Interviewer: A lysine on a helix of the target, ribonuclease VapC, draws hydrogen bonds from the starting nanobody's framework, CDR2 and CDR3 alike.

The target sequence is: MIVDTSFVLDVIDGVEAAAEKEQALESDGVPLVIPSMTLLELYIGVGKVAQTQAERRRAEGVLASYPVADLTPSVARRAGRLLGEQMADGPDGDGPGIGKGDAAIAATALERDEPVLAADRHYEQIPGVTVETYR

The starting binder is: QVQLQESGGGLVQAGGSLRLSCAASGSTSRILIMGWYRQAPGKQRELVAVILGRMTRYADSVKGRFTISRDNAKNTVYLQMDSLRPEDTAVYYCNAHTYGDIWEEYWGQGTQVTVSS

A model of the two together, with the target as the first chain:
């Protein structure tokens, strides 16, 4: 199960639906995997907000319980192609409704043949991506 | 495509309290950080407080007096301002950053806070 930024944020924020979904997947032995792009997106926020090493370590502690899927060259090439194809299919390049972060997360999920766990279904715009929601 | 609407500004006497609200609408599912900035006449806009989940950051000038909080269900951020001083007089702006294209930054129109002595 590949987790996107929305799921990780909801876990950090103590959103009940996310905590319940996390517990259910752990009880079923389903690993929750953080793609490197989700880490990048979260750590931009940590960089702006955390003022102390202690605060930064608390954020790291929450994330340390999850295995991380690398943004490999193969994933990066696939992500770039997916985003470029979405842009070409839309008028004037504003069409896909996904960003570089979404494309990288989707490519990670496709390479691993795993669904994306997210707050909404916007990844389903990308062919072959399965989304599982929790709220 | 995020719109931010502030409310709760006004005139208050020194030592008083005020609560600002900022409601986000539009593509809110992608908001990573919300916060408050302020700008006094003739000064640069300065950070007051920001929030990510349960992590918060405050300007030194407001620590212990101001509290930021966020209601994700309502897509609303609050600034509780206590022990107000004349120096807190400014236009207060709501700010949001979205992830994905994280440089995407949105601002409200601002709400005036005036603290009289």
């Amino acid at each position: 199960m590949i987790v996107d930024t929305s799921f990780v944020l909801d876990v950090i924020d103590g959103v009940e639906a996310a905590a319940e979904k996390e517990q259910a997947l752990e009880s079923d032995g389903v690993p929750l995997v953080i793609p490197s792009m989700t880490l990048l997106e979260l750590y931009i926020g940590v960089g702006k907000v955390a003022q102390t090493q202690a605060e930064r370590r608390r954020a790291e502690g929450v994330l340390a319980s999850y295995p991380v899927a690398d943004l490999t060259p193969s994933v990066a090439r696939r992500a770039g192609r997916l985003l470029g194809e979405q842009m070409a299919d839309g008028p004037d390049g504003d069409g896909p409704g996904i960003g570089k972060g979404d494309a990288a997360i989707a490519a990670t999920a496709l390479e691993r043949d795993e669904p994306v766990l997210a707050a909404d279904r916007h990844y389903e715009q990308i062919p072959g991506v399965t989304v599982e929601t929790y709220r | 495509q995020v719109q931010l609407q502030e409310s709760g500004g006004g005139l208050v006497q020194a030592g008083g309290s005020l609560r600002l609200s900022c409601a986000a609408s539009g593509s809110t599912s992608r908001i990573l950080i919300m916060g408050w900035y302020r700008q006094a006449p003739g000064k640069q806009r300065e950070l007051v407080a920001v929030i990510l989940g349960r992590m918060t950051r405050y300007a030194d000038s407001v620590k212990g007096r101001f509290t930021i909080s966020r209601d994700n269900a309502k897509n609303t951020v609050y600034l509780q301002m206590d022990s107000l001083r004349p120096e807190d007089t400014a236009v207060y702006y709501c700010n949001a950053h979205t992830y994905g294209d994280i440089w995407e930054e949105y601002w409200g129109q601002g709400t005036q806070v005036t603290v009289s002595s």

What surrounds that lysine?

Designer: It is the target's K48, near G45 and V49, with acidic E41, D102 and D120 elsewhere in the site. All structures and binding effects here are computed predictions, not measurements.

Interviewer: What does I33T do in the binder's CDR1?

Designer: It ranks level with the start and is not kept. Isoleucine rests against target G45 and K48. Threonine gives up G45 and hydrogen-bonds to K48, but binder Y37 loses its bond to that lysine, so the changes may cancel.

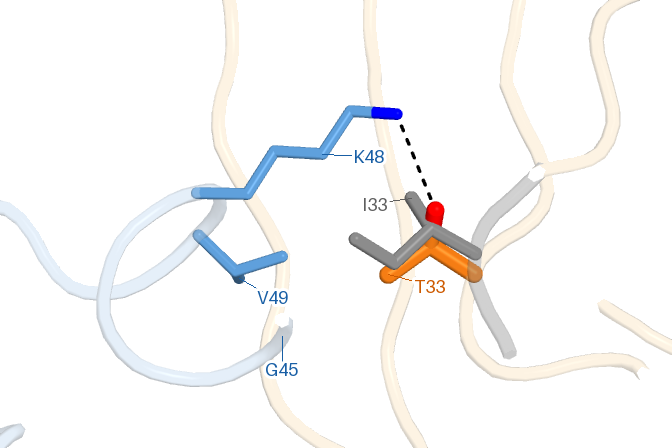
I33T beside target G45, K48 and V49, with the old side chain gray, the new one orange and target residues blue. Here and below, any dashes link polar atoms that lie close in one sampled model; the text follows the consensus of the predictions, so the two can differ.

Interviewer: And L52H and R57F in CDR2, with H97Y in CDR3?

Designer: The combination is computed to be unfavorable. The original residues cover target G45, V46, K48, V49 and Q51. The edited binder cannot be placed reliably, so contacts cannot explain the drop.

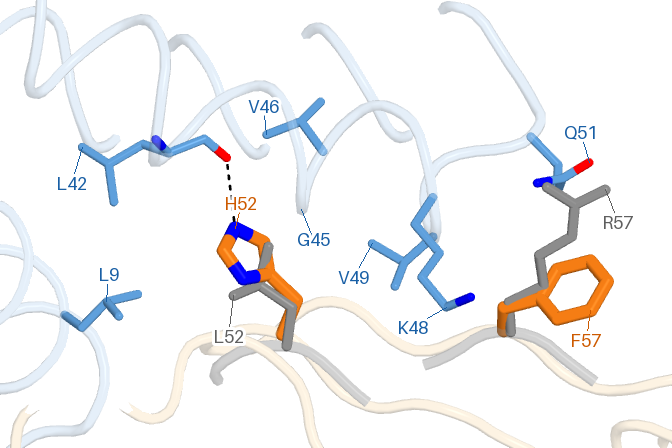
L52H and R57F near target G45, V46, K48, V49 and Q51.

Interviewer: What about R57N alone?

Designer: Predicted affinity is about unchanged, and the start remains the best design so far. Like arginine, asparagine hydrogen-bonds to the target's K48 backbone and touches V49 and Q51, suggesting that positive charge is dispensable here.

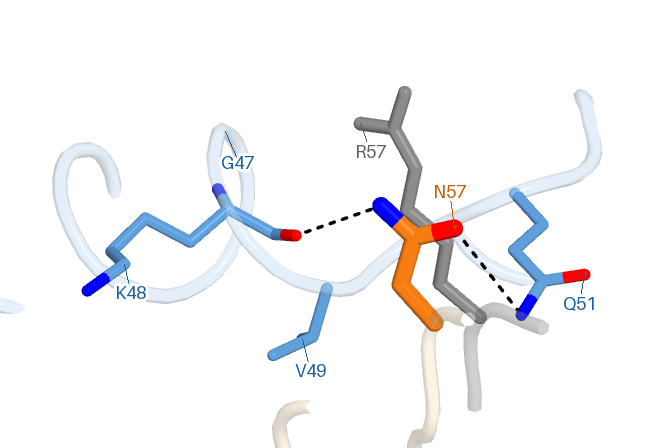
R57N with target K48, V49 and Q51.

Interviewer: How does D101N fare in CDR3?

Designer: It ranks far higher and becomes the best design so far. Aspartate only grazes target G99 and K100, whereas asparagine settles against G99 and hydrogen-bonds to K100's backbone and side chain. Its amide can donate a hydrogen bond, which aspartate cannot, and shedding negative charge may help near target E41 and D102. Binder R30 also gains a salt bridge to target D120.

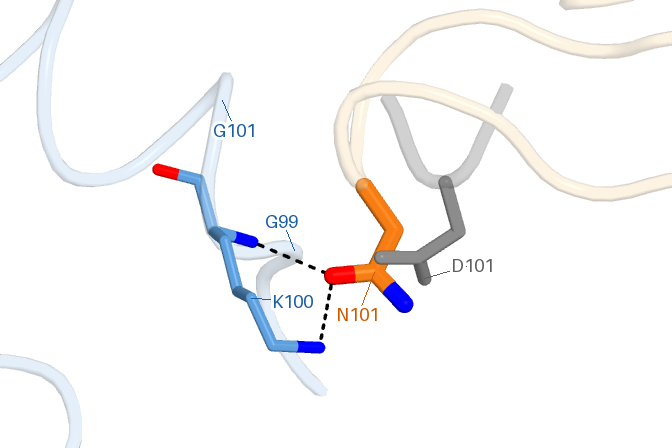
D101N with target G99, K100 and G101.

Interviewer: What happens with L52D, Y58W and G100F together?

Designer: Predicted affinity is far lower, with no dependable binding arrangement. Beforehand, binder L52 touches target L9, G45 and V49, binder Y58's backbone bonds to target Q51, and binder G100's backbone bonds to target E41, G101 and D102. Burying a charge or crowding the glycine's position could hurt, but this trial isolates neither.

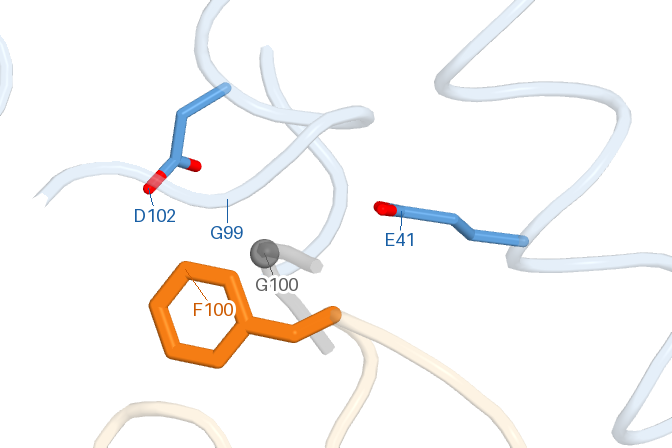
G100F with target E41, G99 and D102.

Interviewer: And R57F by itself?

Designer: It ranks far lower. Arginine hydrogen-bonds to the backbone of target K48 and A50, which phenylalanine's ring cannot do. Only the contact with target Q51 survives at this position, and binder Y58 loses its backbone bond too.

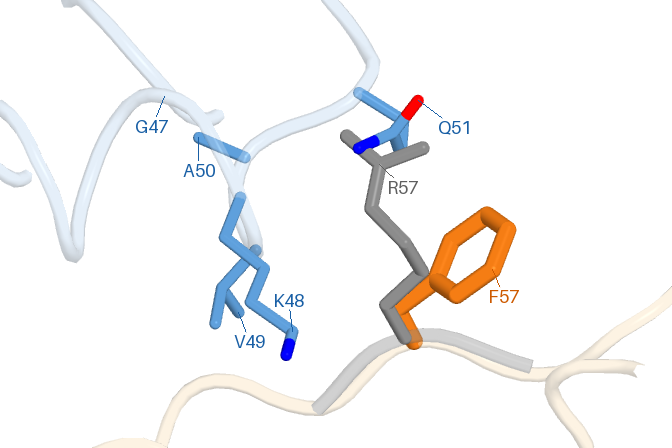
R57F with target K48, V49, A50 and Q51.

Interviewer: Next door, what does Y58L do?

Designer: It is computed to be about neutral and is left behind. The backbone bond to target Q51 fades to a glancing contact, so neither that bond nor the ring appears essential.

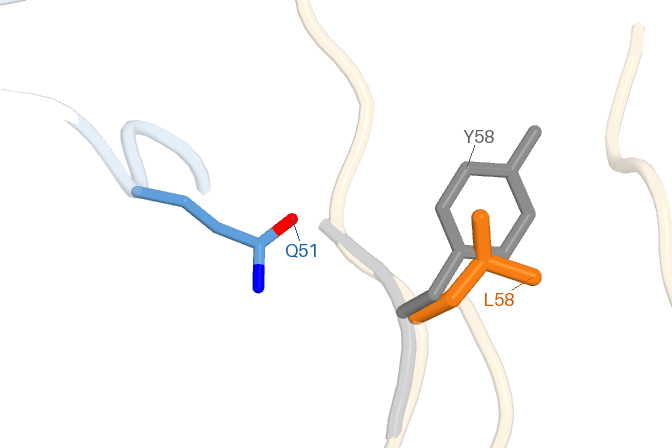
Y58L beside target Q51.

Interviewer: How about R30Y, M55A and R57Y?

Designer: That set is computed to be strongly unfavorable. It removes the side chains behind R30's salt bridges to target D102 and D120, M55's contact with target A50 and E55, and R57's bonds to the target backbone. Any of these could matter, but the new complex is too uncertain to interpret.

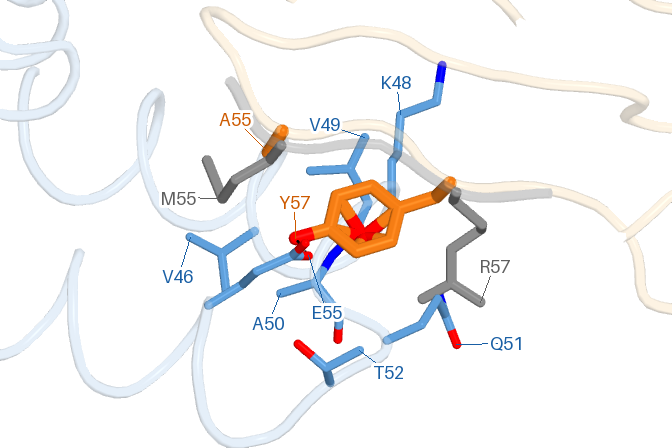
R57Y and M55A near target K48, A50, Q51 and E55.

Interviewer: What comes of I31L and L32Y in CDR1, with I51T in CDR2?

Designer: Predicted affinity is higher, and all three join D101N in the best design so far. Binder L32 only skims target T5, L9 and E41, while tyrosine leans on L9 and hydrogen-bonds to E41's backbone. Before and after, position 31 has no stable contact and position 51 just brushes target V49. Binder N95 gains a bond to target K48, while binder S29 loses its bond to target D120. No single edit can take the credit.

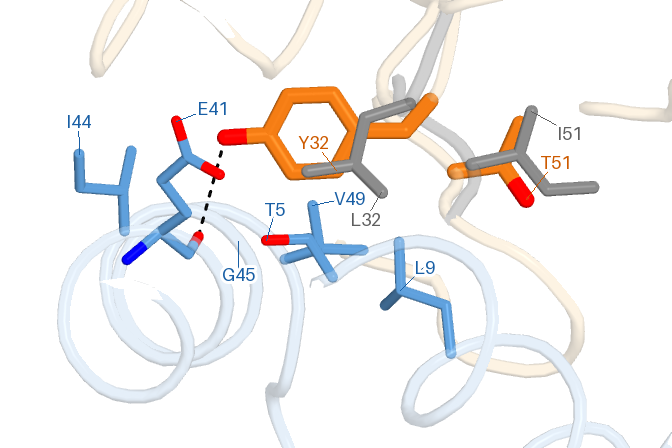
L32Y and I51T with target T5, L9, E41 and V49.

Interviewer: Back in CDR3, what about I102S?

Designer: It ranks lower. Isoleucine nestles against target M37 and K100, with its backbone bonded to target E41. Serine holds no lasting contact, and binder N101 loses its bonds to target K100. The nonpolar side chain probably anchors this stretch of loop.

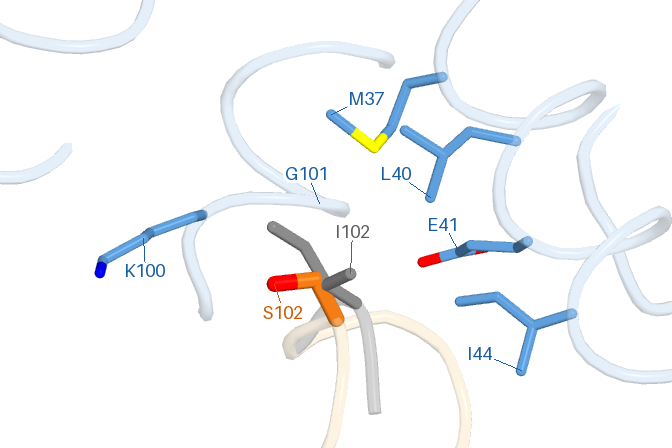
I102S with target M37, E41 and K100.

Interviewer: And R57Y on its own?

Designer: Predicted affinity is far lower. Tyrosine still lies against target V49 and Q51, but the bonds to the K48 and A50 backbone disappear. Since asparagine is tolerated earlier and both aromatics fare badly, the position seems to need a well-placed hydrogen-bond donor.

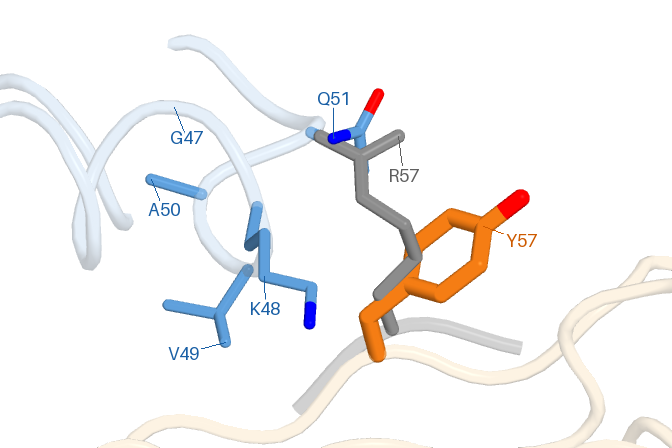
R57Y with target K48, V49, A50 and Q51.

Interviewer: What does L52F do?

Designer: It is computed to be unfavorable. Phenylalanine keeps leucine's contacts with target L9, G45 and V49 and adds L42 and V46. However, binder T56 loses its bond to target E55, and binder R57 its bond to target A50. The larger ring may nudge CDR2 out of place.

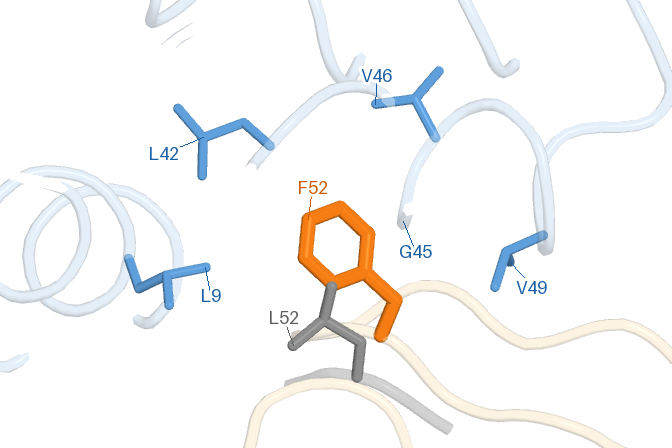
L52F among target L9, L42, G45, V46 and V49.

Interviewer: And Y32F?

Designer: The ranking is about the same, so tyrosine stays. Phenylalanine touches target L9 and G45 without bonding to the E41 backbone, which suggests the hydroxyl adds little.

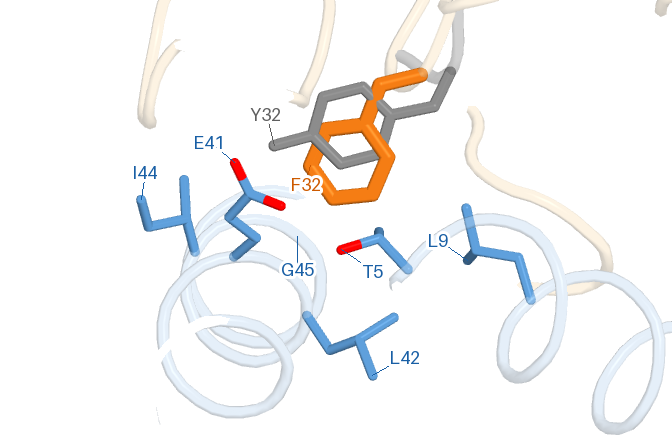
Y32F with target L9, E41 and G45.

Interviewer: How does W103V fare in CDR3?

Designer: It is computed to be favorable and is carried forward. Both side chains touch target I44, so the local contacts do not explain the gain. Elsewhere, binder I33 reaches target I44, and binder R54 meets target D13 and bonds to the I12 backbone. Perhaps the smaller residue lets the nanobody settle differently.

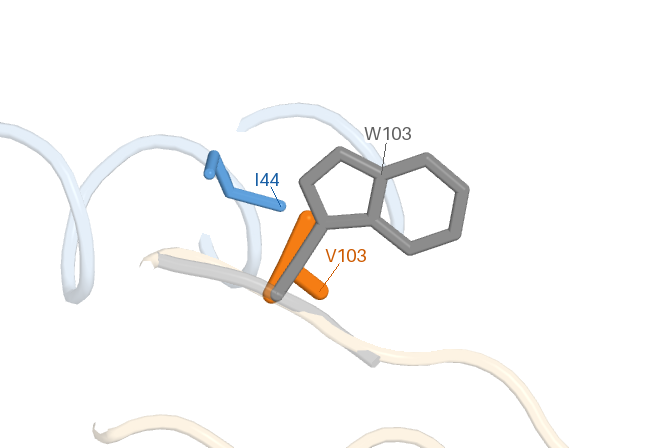
W103V beside target I44.

Interviewer: What about I102V?

Designer: Predicted affinity is essentially unchanged, and isoleucine stays. Valine loses contact with target K100 but keeps M37, L40 and the backbone bond to E41. Unlike serine, it appears to offer enough nonpolar surface.

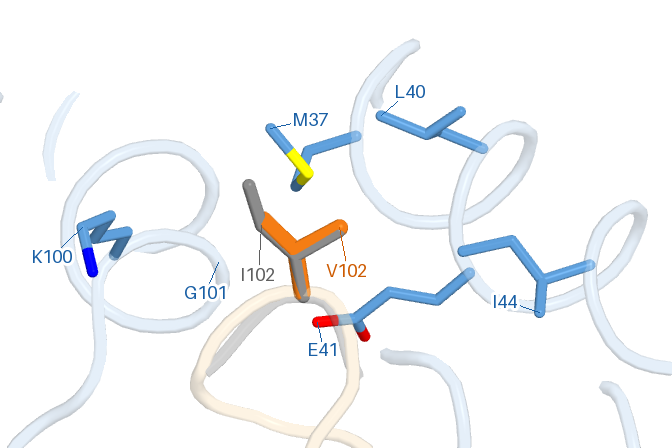
I102V with target M37, L40, E41 and K100.

Interviewer: Which design is best overall?

Designer: The one carrying I31L, L32Y, I51T, D101N and W103V. It ranks far higher than the start, with a confidently predicted interface.

Its sequence is: QVQLQESGGGLVQAGGSLRLSCAASGSTSRLYIMGWYRQAPGKQRELVAVTLGRMTRYADSVKGRFTISRDNAKNTVYLQMDSLRPEDTAVYYCNAHTYGNIVEEYWGQGTQVTVSS

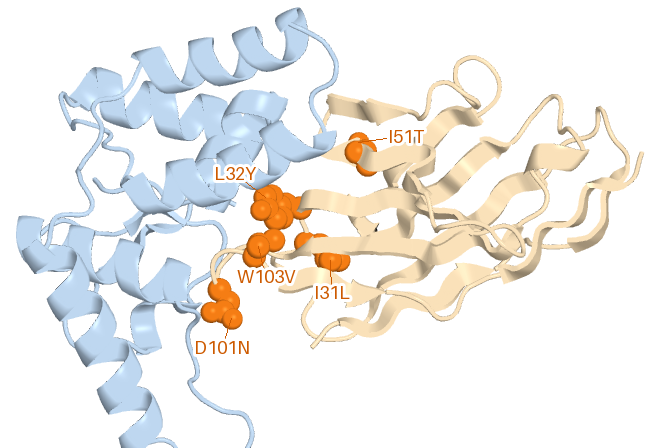
The final complex, with the target pale blue, the binder pale orange and side chains that differ from the start as orange spheres.

Interviewer: So what does this target want from a binder?

Designer: In CDR3, the predictions favor a neutral amide at 101 to bond with target K100, a branched nonpolar residue at 102 against target M37 and L40, and valine over tryptophan at 103. In CDR2, they favor leucine at 52 and a donor at 57 that reaches the target's K48 backbone. Either tyrosine or phenylalanine suits position 32, against target L9.

The modelled interface also uses binder R30's salt bridges, G100's backbone, and Y37, N95 and H97 around target K48, though no trial tests these singly. The predictions argue against aromatics at 57, phenylalanine at 52, aspartate at 101 and serine at 102.